The target is the anti-sigma factor antagonist of Mycobacterium asiaticum.

Target sequence: MSPEDLIATSVERRAGVVLLTVTGEIDLSSAPHLAGAIDEVLAEEPAALIIDLSGVDFLASVGLQLLGQTGERSKGKRYFAVVATGPTTLRPIRLTGMDSKFELHTTVDDALREIPPPIE

Starting binder sequence: SEERRRERLEKQKAALKKFVEAVKGADIDEFFEELKKLDEETQFLVIDGIIDIIEEDEDYENYKGALEEYFGFPGDKEAYEKFLKKLRDIL

Structure prediction before any mutation:
Amino acid sequence: MSPEDLIATSVERRAGVVLLTVTGEIDLSSAPHLAGAIDEVLAEEPAALIIDLSGVDFLASVGLQLLGQTGERSKGKRYFAVVATGPTTLRPIRLTGMDSKFELHTTVDDALREIPPPIE
Amino acid sequence: SEERRRERLEKQKAALKKFVEAVKGADIDEFFEELKKLDEETQFLVIDGIIDIIEEDEDYENYKGALEEYFGFPGDKEAYEKFLKKLRDIL
């Protein structure tokens, strides 16, 4: 636990699928941490990226912008989904139409199930 | 924490109020053009204030109040859809 940090991120990797789990608060001060984590995982060119926000209890507009930008960067390149479970994340995501820029699910399992099969 | 959330909320409200006063009389297009001219931190604070107000007006019938009373725009569906599109585009 990092009570002094606004945000924590962790990455789980499974056969071209990256699960980026975020906890804490996403605001102007913590956004660079999230942006850096996203840049690192996208540089791996994964087939799928899932950002799990279920542990996020505050999502400011800068975070919404990062998610939307990640959606744009993923167009035509990878499956990208966001997991959001509560009103502090789902409501601003839906209000700003960010759910048109990426898949939105309420559980990680649902996001994983929707990953397209590999192209052969 | 509760204190941090309260401080953020107060900052957002102050930034939004100051901006709305500064652009009083602008139409929706002008409103967002002026918003883009603010420094990055202030832009996000104003946008966060907008989101908070619109979230309180959760459906079509309620956002008429926000557009007319807070922003001075027509409170019809076409104006609301344009406003949201501009908000989405700036993000």

Every structure and effect described here comes from computational prediction rather than measurement.

The first variant changes the binder's aspartate 48 to glycine, arginine 88 to tyrosine and leucine 91 to methionine, and is predicted to weaken binding greatly. In the starting design, Asp48 on helix 3 hydrogen bonds to both the side chain and backbone of target Ser61. Arg88 on helix 5 hydrogen bonds to the backbone of target Thr96, while the terminal Leu91 rests against target Ser61, Thr96 and Met98. Glycine cannot replace a side-chain hydrogen bond, but the variant has no reliable placement on the target, so the loss cannot be traced. The start remains the working design.

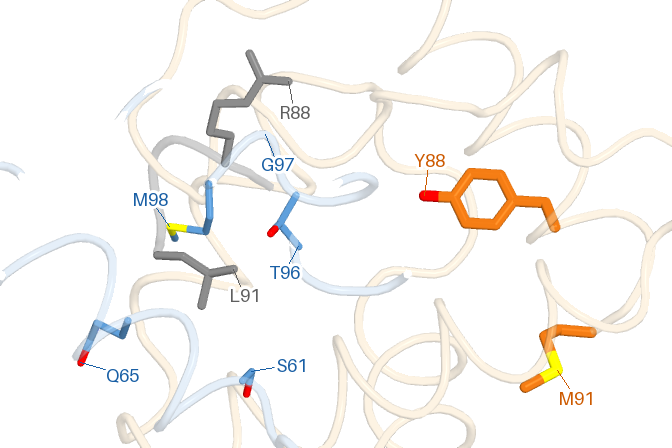
Leucine 91 to methionine and arginine 88 to tyrosine, overlaid on the earlier pose near target Ser61, Thr96 and Met98, with old side chains gray, new ones orange and target residues blue. Here and below, any dashes link polar atoms that lie close in one sampled model; the text counts only contacts that most of the models share.

Changing isoleucine 47 to glutamate, aspartate 48 to arginine and glutamate 55 to glutamine is predicted to be strongly deleterious. Binder Ile47 and Asp48 both sit against target Ser61, whereas Glu55 only grazes the target. Again the binding geometry is uncertain. Plausibly, two long charged side chains fit poorly around that small serine.

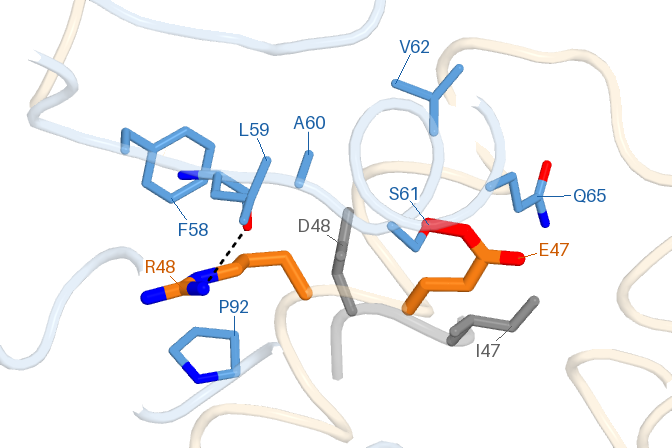
Aspartate 48 to arginine and isoleucine 47 to glutamate, with target Ala60, Ser61 and Val62.

Next come serine 1 to tyrosine, arginine 5 to histidine and arginine 88 to serine, which together are predicted to weaken binding. The binder's first residue loses a faint contact with target Glu25, and position 5 stays marginal. Ser88 keeps the hydrogen bond to the backbone of target Thr96 but lacks arginine's packing against Thr96 and Gly97. The length of arginine may therefore matter, although its edit is not tested alone.

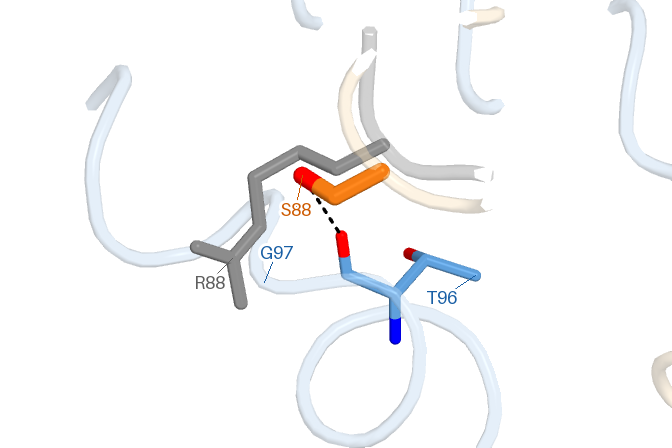
Arginine 88 to serine, with target Thr96 and Gly97.

A large weakening of binding is predicted for phenylalanine 44 to arginine, arginine 88 to glutamate and leucine 91 to lysine. Binder Phe44, on helix 3, normally lies across target Leu28, Ser61, Val62 and Gln65. This variant replaces two hydrophobic contact residues with charged ones and reverses the charge at 88. Any of these could be costly, and no dependable pose emerges to distinguish them.

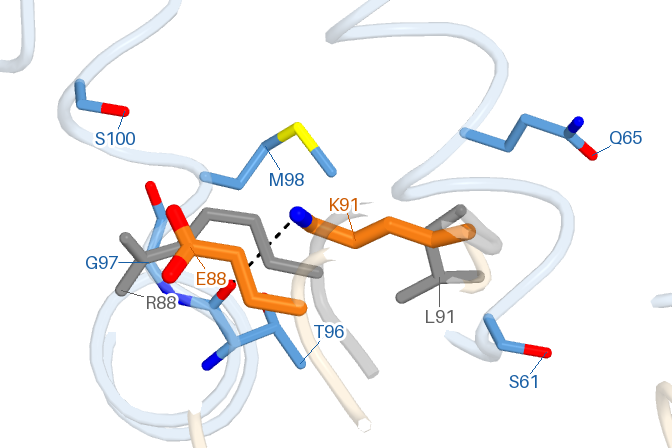
Leucine 91 to lysine and arginine 88 to glutamate, with target Ser61, Thr96, Gly97 and Met98.

The combination of arginine 8 to tyrosine, glutamate 41 to isoleucine and glutamate 55 to aspartate is predicted to be neutral. On binder helix 1, Arg8 forms salt bridges with target Glu25 and Asp27 and packs against Phe58. Tyrosine gives up the bridges but spreads over target Asp27, Leu28, Phe58 and Ala60. Binder Asp55 gains a salt bridge to target Arg91 and some packing, Ile54 loses contact with target Leu95, and position 41 still only brushes target Leu28. Gains and losses may cancel, and the working design is unchanged.

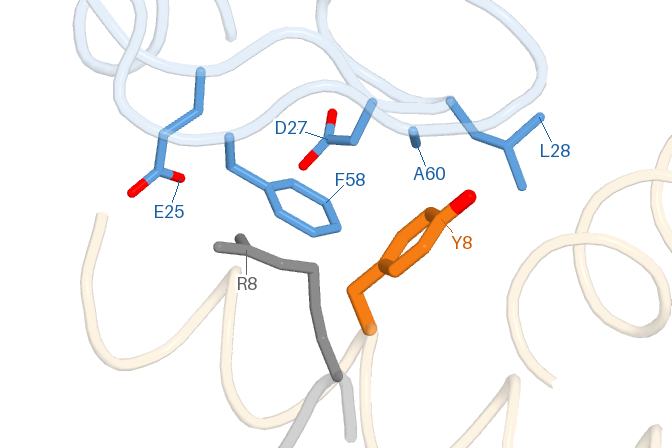
Arginine 8 to tyrosine, with target Glu25, Asp27, Leu28, Phe58 and Ala60.

On its own, glutamate 55 to leucine is predicted to strengthen binding. The glutamate, on helix 3, hardly engages target Arg91, Pro92 and Leu95. Leucine packs against all three, and its backbone hydrogen bonds to Arg91. Despite the arginine's charge, this patch offers a largely nonpolar surface of proline, leucine and the arginine's own hydrocarbon stem, which probably explains the gain. The backbone of binder Leu91 loses a hydrogen bond to target Gln65, but the variant still becomes the working design.

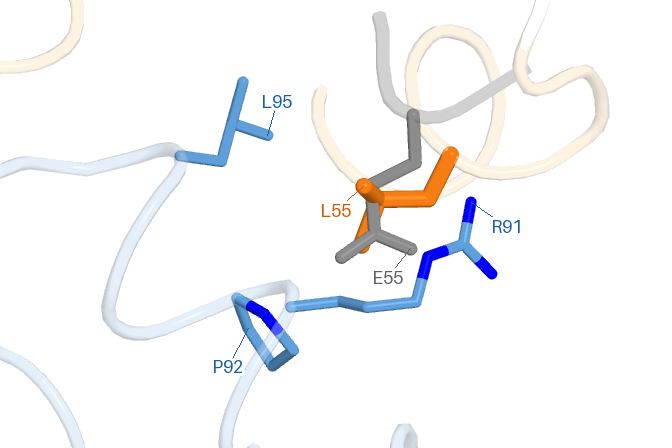
Glutamate 55 to leucine, with target Arg91, Pro92 and Leu95.

Isoleucine 90 to valine is predicted to leave binding about the same. Either side chain, on binder helix 5, only skims target Gln65, so removing one carbon appears to cost little. The edit is not kept.

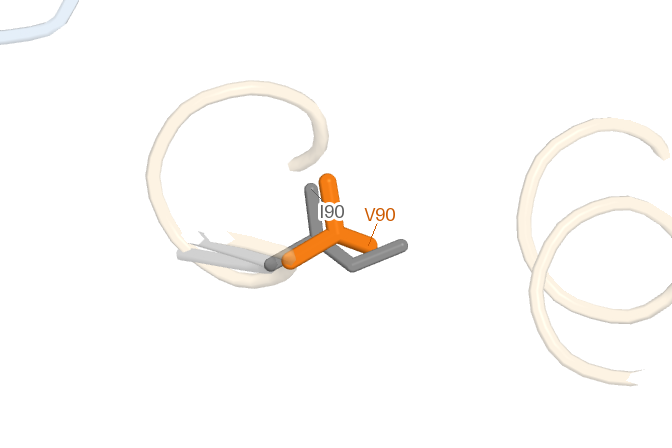
Isoleucine 90 to valine, with no target residue near enough to be drawn.

Together, glutamine 12 to asparagine, aspartate 48 to serine and leucine 55 to aspartate are predicted to weaken binding sharply. Binder Ser48 preserves the hydrogen bonds to target Ser61 but not the packing against Ala60 and Ser61. Asp55 forms a salt bridge with target Arg91 yet misses Pro92, and Asn12 loses a light touch on target Phe58. Binder Phe44, Ile51 and Arg88 each lose a contact too, although Leu91 gains one with target Leu64. Polar bonds seem not to make up for lost packing here.

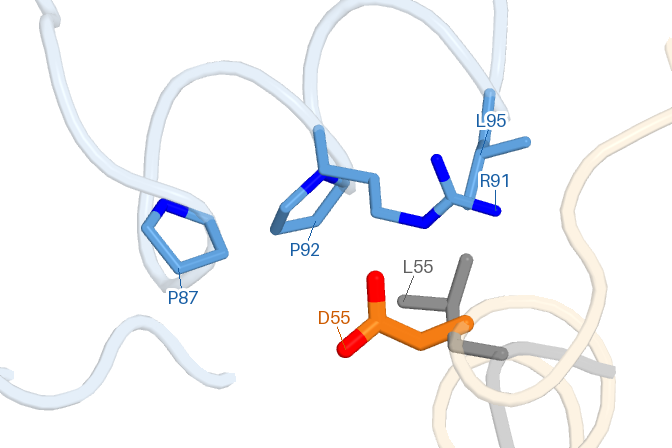
Leucine 55 to aspartate, with target Arg91, Pro92 and Leu95.

The single edit leucine 55 to threonine is predicted to be deleterious. Threonine still packs against target Arg91 and Leu95, but both the Pro92 contact and the backbone hydrogen bond to Arg91 disappear. A shorter, more polar side chain apparently covers too little of the patch.

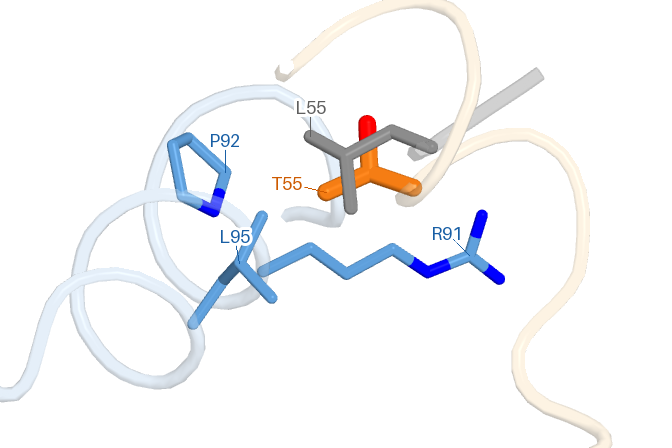
Leucine 55 to threonine, with target Arg91, Pro92 and Leu95.

For arginine 4 to isoleucine, the predicted effect is neutral. In the working design, this helix 1 arginine leans on target Met1 and Leu6, while isoleucine scarcely reaches Leu6. These contacts with the target's amino terminus seem to contribute little, and Arg4 stays.

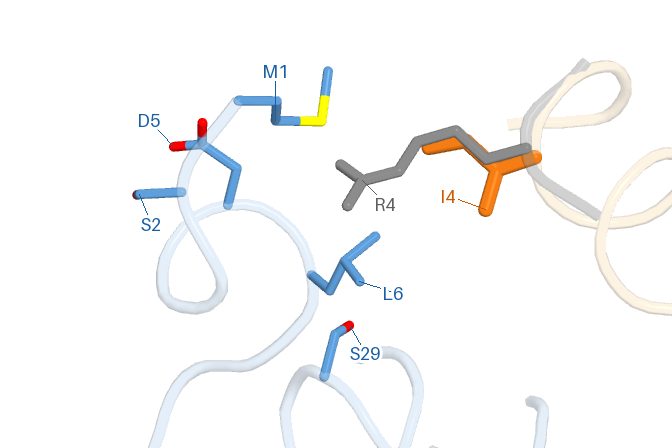
Arginine 4 to isoleucine, with target Met1, Ser2 and Leu6.

Binding is predicted to weaken with phenylalanine 44 to tyrosine, isoleucine 51 to threonine and leucine 91 to phenylalanine. Binder Tyr44 retains packing on target Leu28, Ser61 and Val62, but loses Gln65 and the backbone hydrogen bond to Ser61. Thr51 still meets target Leu95, with a smaller, more polar side chain. Binder Phe91 adds contacts with target Ser61 and Leu64 and a backbone hydrogen bond to Lys101. Extra contacts at one position thus do not guarantee a gain, though no single edit can be blamed.

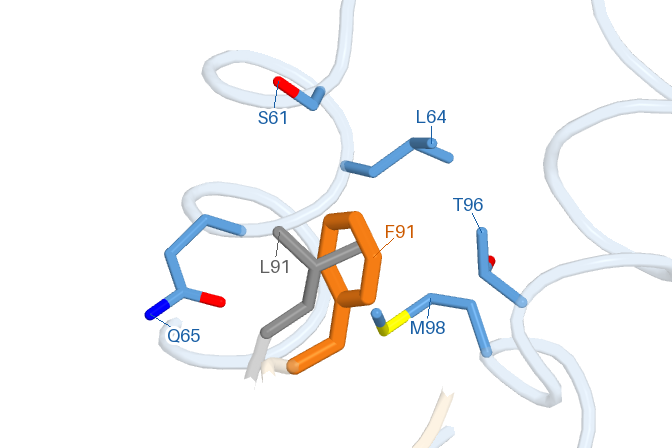
Leucine 91 to phenylalanine, with target Ser61, Leu64, Thr96 and Met98.

Phenylalanine 44 to lysine, made alone, is predicted to weaken binding. Lysine hydrogen bonds to target Gln65 and still packs against Val62, but gives up Leu28 and Ser61. The likely lesson is that a narrow, charged chain cannot replace a broad nonpolar ring across this surface.

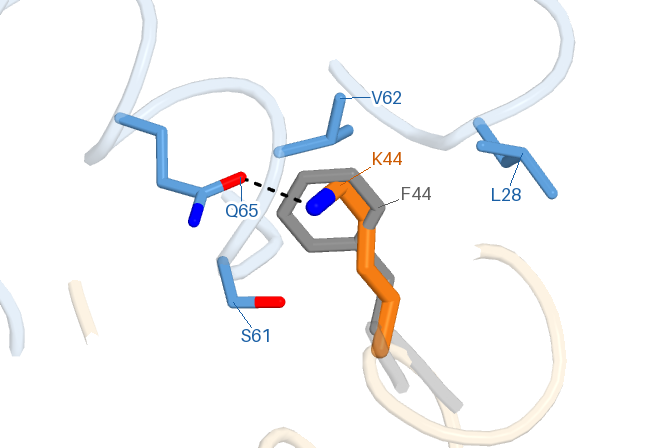
Phenylalanine 44 to lysine, with target Leu28, Ser61, Val62 and Gln65.

Changing leucine 16 to phenylalanine, alanine 66 to isoleucine and lysine 85 to glutamine is predicted to be beneficial. These positions lie on binder helices 1, 4 and 5, and none makes lasting contact with the target before or after, so contacts do not explain the result. Larger hydrophobic residues might firm up the binder's fold, but that is conjecture. All three edits pass into the working design.

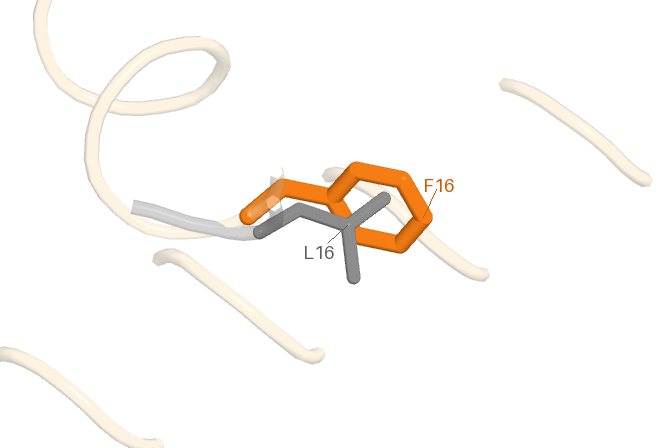
Leucine 16 to phenylalanine, with no target residue within drawing range.

Alanine 26 to serine is predicted to be neutral. This binder loop position has no persistent target contact with either residue. Elsewhere, binder Arg5 stops packing against target Glu25, with no evident cost. Alanine is retained.

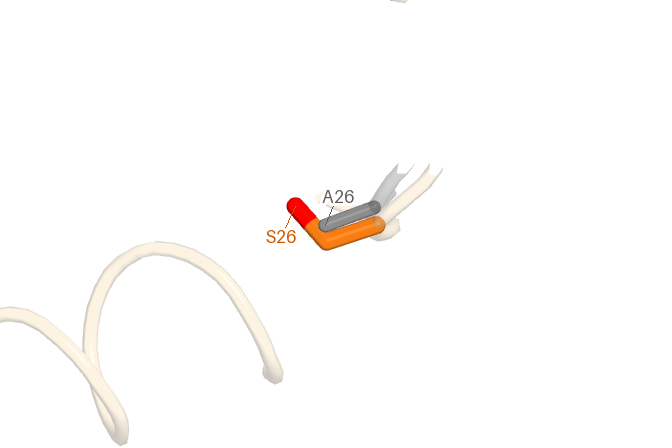
Alanine 26 to serine, with no target residue close enough to show.

A strongly deleterious effect is predicted for isoleucine 51 to threonine, glutamate 58 to aspartate and leucine 91 to lysine. Binder Thr51 keeps target Leu95 but loses Thr96, and binder Lys91 keeps only Met98, letting go of Ser61 and Thr96. Binder Arg8 also stops packing on target Asp27. The new salt bridge from binder Asp58, in a loop, to target Arg91 does not rescue the variant. Stripping hydrophobic cover from target Thr96 is a plausible cause.

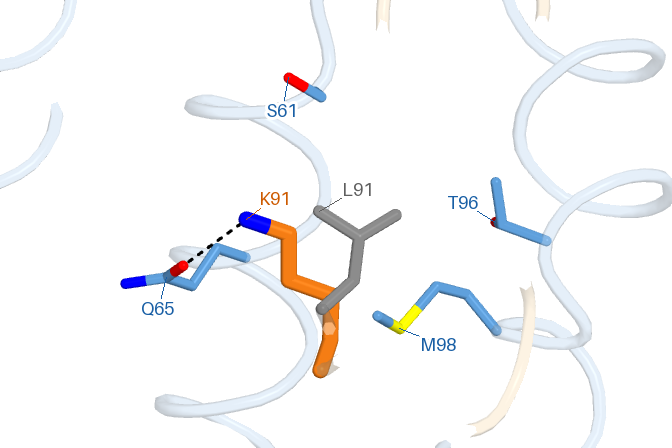
Leucine 91 to lysine, with target Ser61, Thr96 and Met98.

Leucine 55 to tyrosine, aspartate 57 to glutamate and leucine 91 to alanine are jointly predicted to weaken binding severely. Binder Tyr55 packs only against target Arg91, losing Pro92, Leu95 and the backbone hydrogen bond, while Glu57 loses a faint contact with that arginine. Binder Ala91 reaches target Thr96 alone, and Ile51 slips off the same threonine. Tyrosine may be too bulky for its site and alanine too small, but their effects cannot be separated.

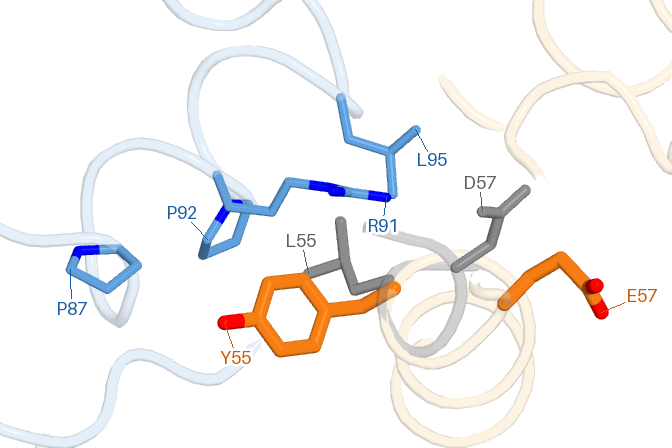
Leucine 55 to tyrosine and aspartate 57 to glutamate, with target Arg91, Pro92 and Leu95.

The best design overall carries glutamate 55 to leucine, leucine 16 to phenylalanine, alanine 66 to isoleucine and lysine 85 to glutamine. It is predicted to bind more strongly than the start, and its interface is modelled with confidence.

Final binder sequence: SEERRRERLEKQKAAFKKFVEAVKGADIDEFFEELKKLDEETQFLVIDGIIDIILEDEDYENYKGILEEYFGFPGDKEAYEKFLQKLRDIL

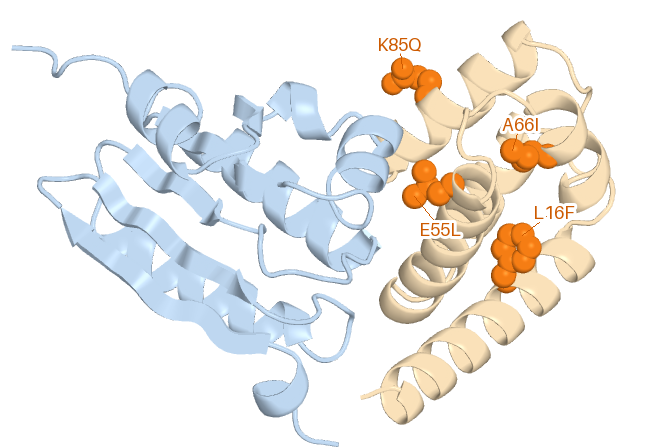
The final complex, with the target pale blue, the binder pale orange and side chains that differ from the start as orange spheres.

For this target, the predictions favor close, mostly hydrophobic packing from binder helix 3. The clearest preferences are phenylalanine at 44, covering target Leu28, Ser61, Val62 and Gln65, and leucine at 55, covering target Arg91, Pro92 and Leu95. Lysine at 44 and threonine at 55 are each predicted to weaken binding alone.

On evidence from combined edits, the predictions also favor keeping Asp48 to pack and hydrogen bond at target Ser61, with Ile47 beside it. They favor binder Ile51, Arg88 and Leu91 around target Thr96, where the two aliphatic residues supply nonpolar cover and the arginine both packs and bonds to the target backbone. Binder Arg5 and Arg8 pair with the target's acidic Glu25, Asp27 and Asp57, although these charges may be replaceable, and positions 4, 26 and 90 tolerate the edits tried. The changes to avoid are those that shrink the central hydrophobic side chains, put charge in their place, or trade their packing for a salt bridge to target Arg91.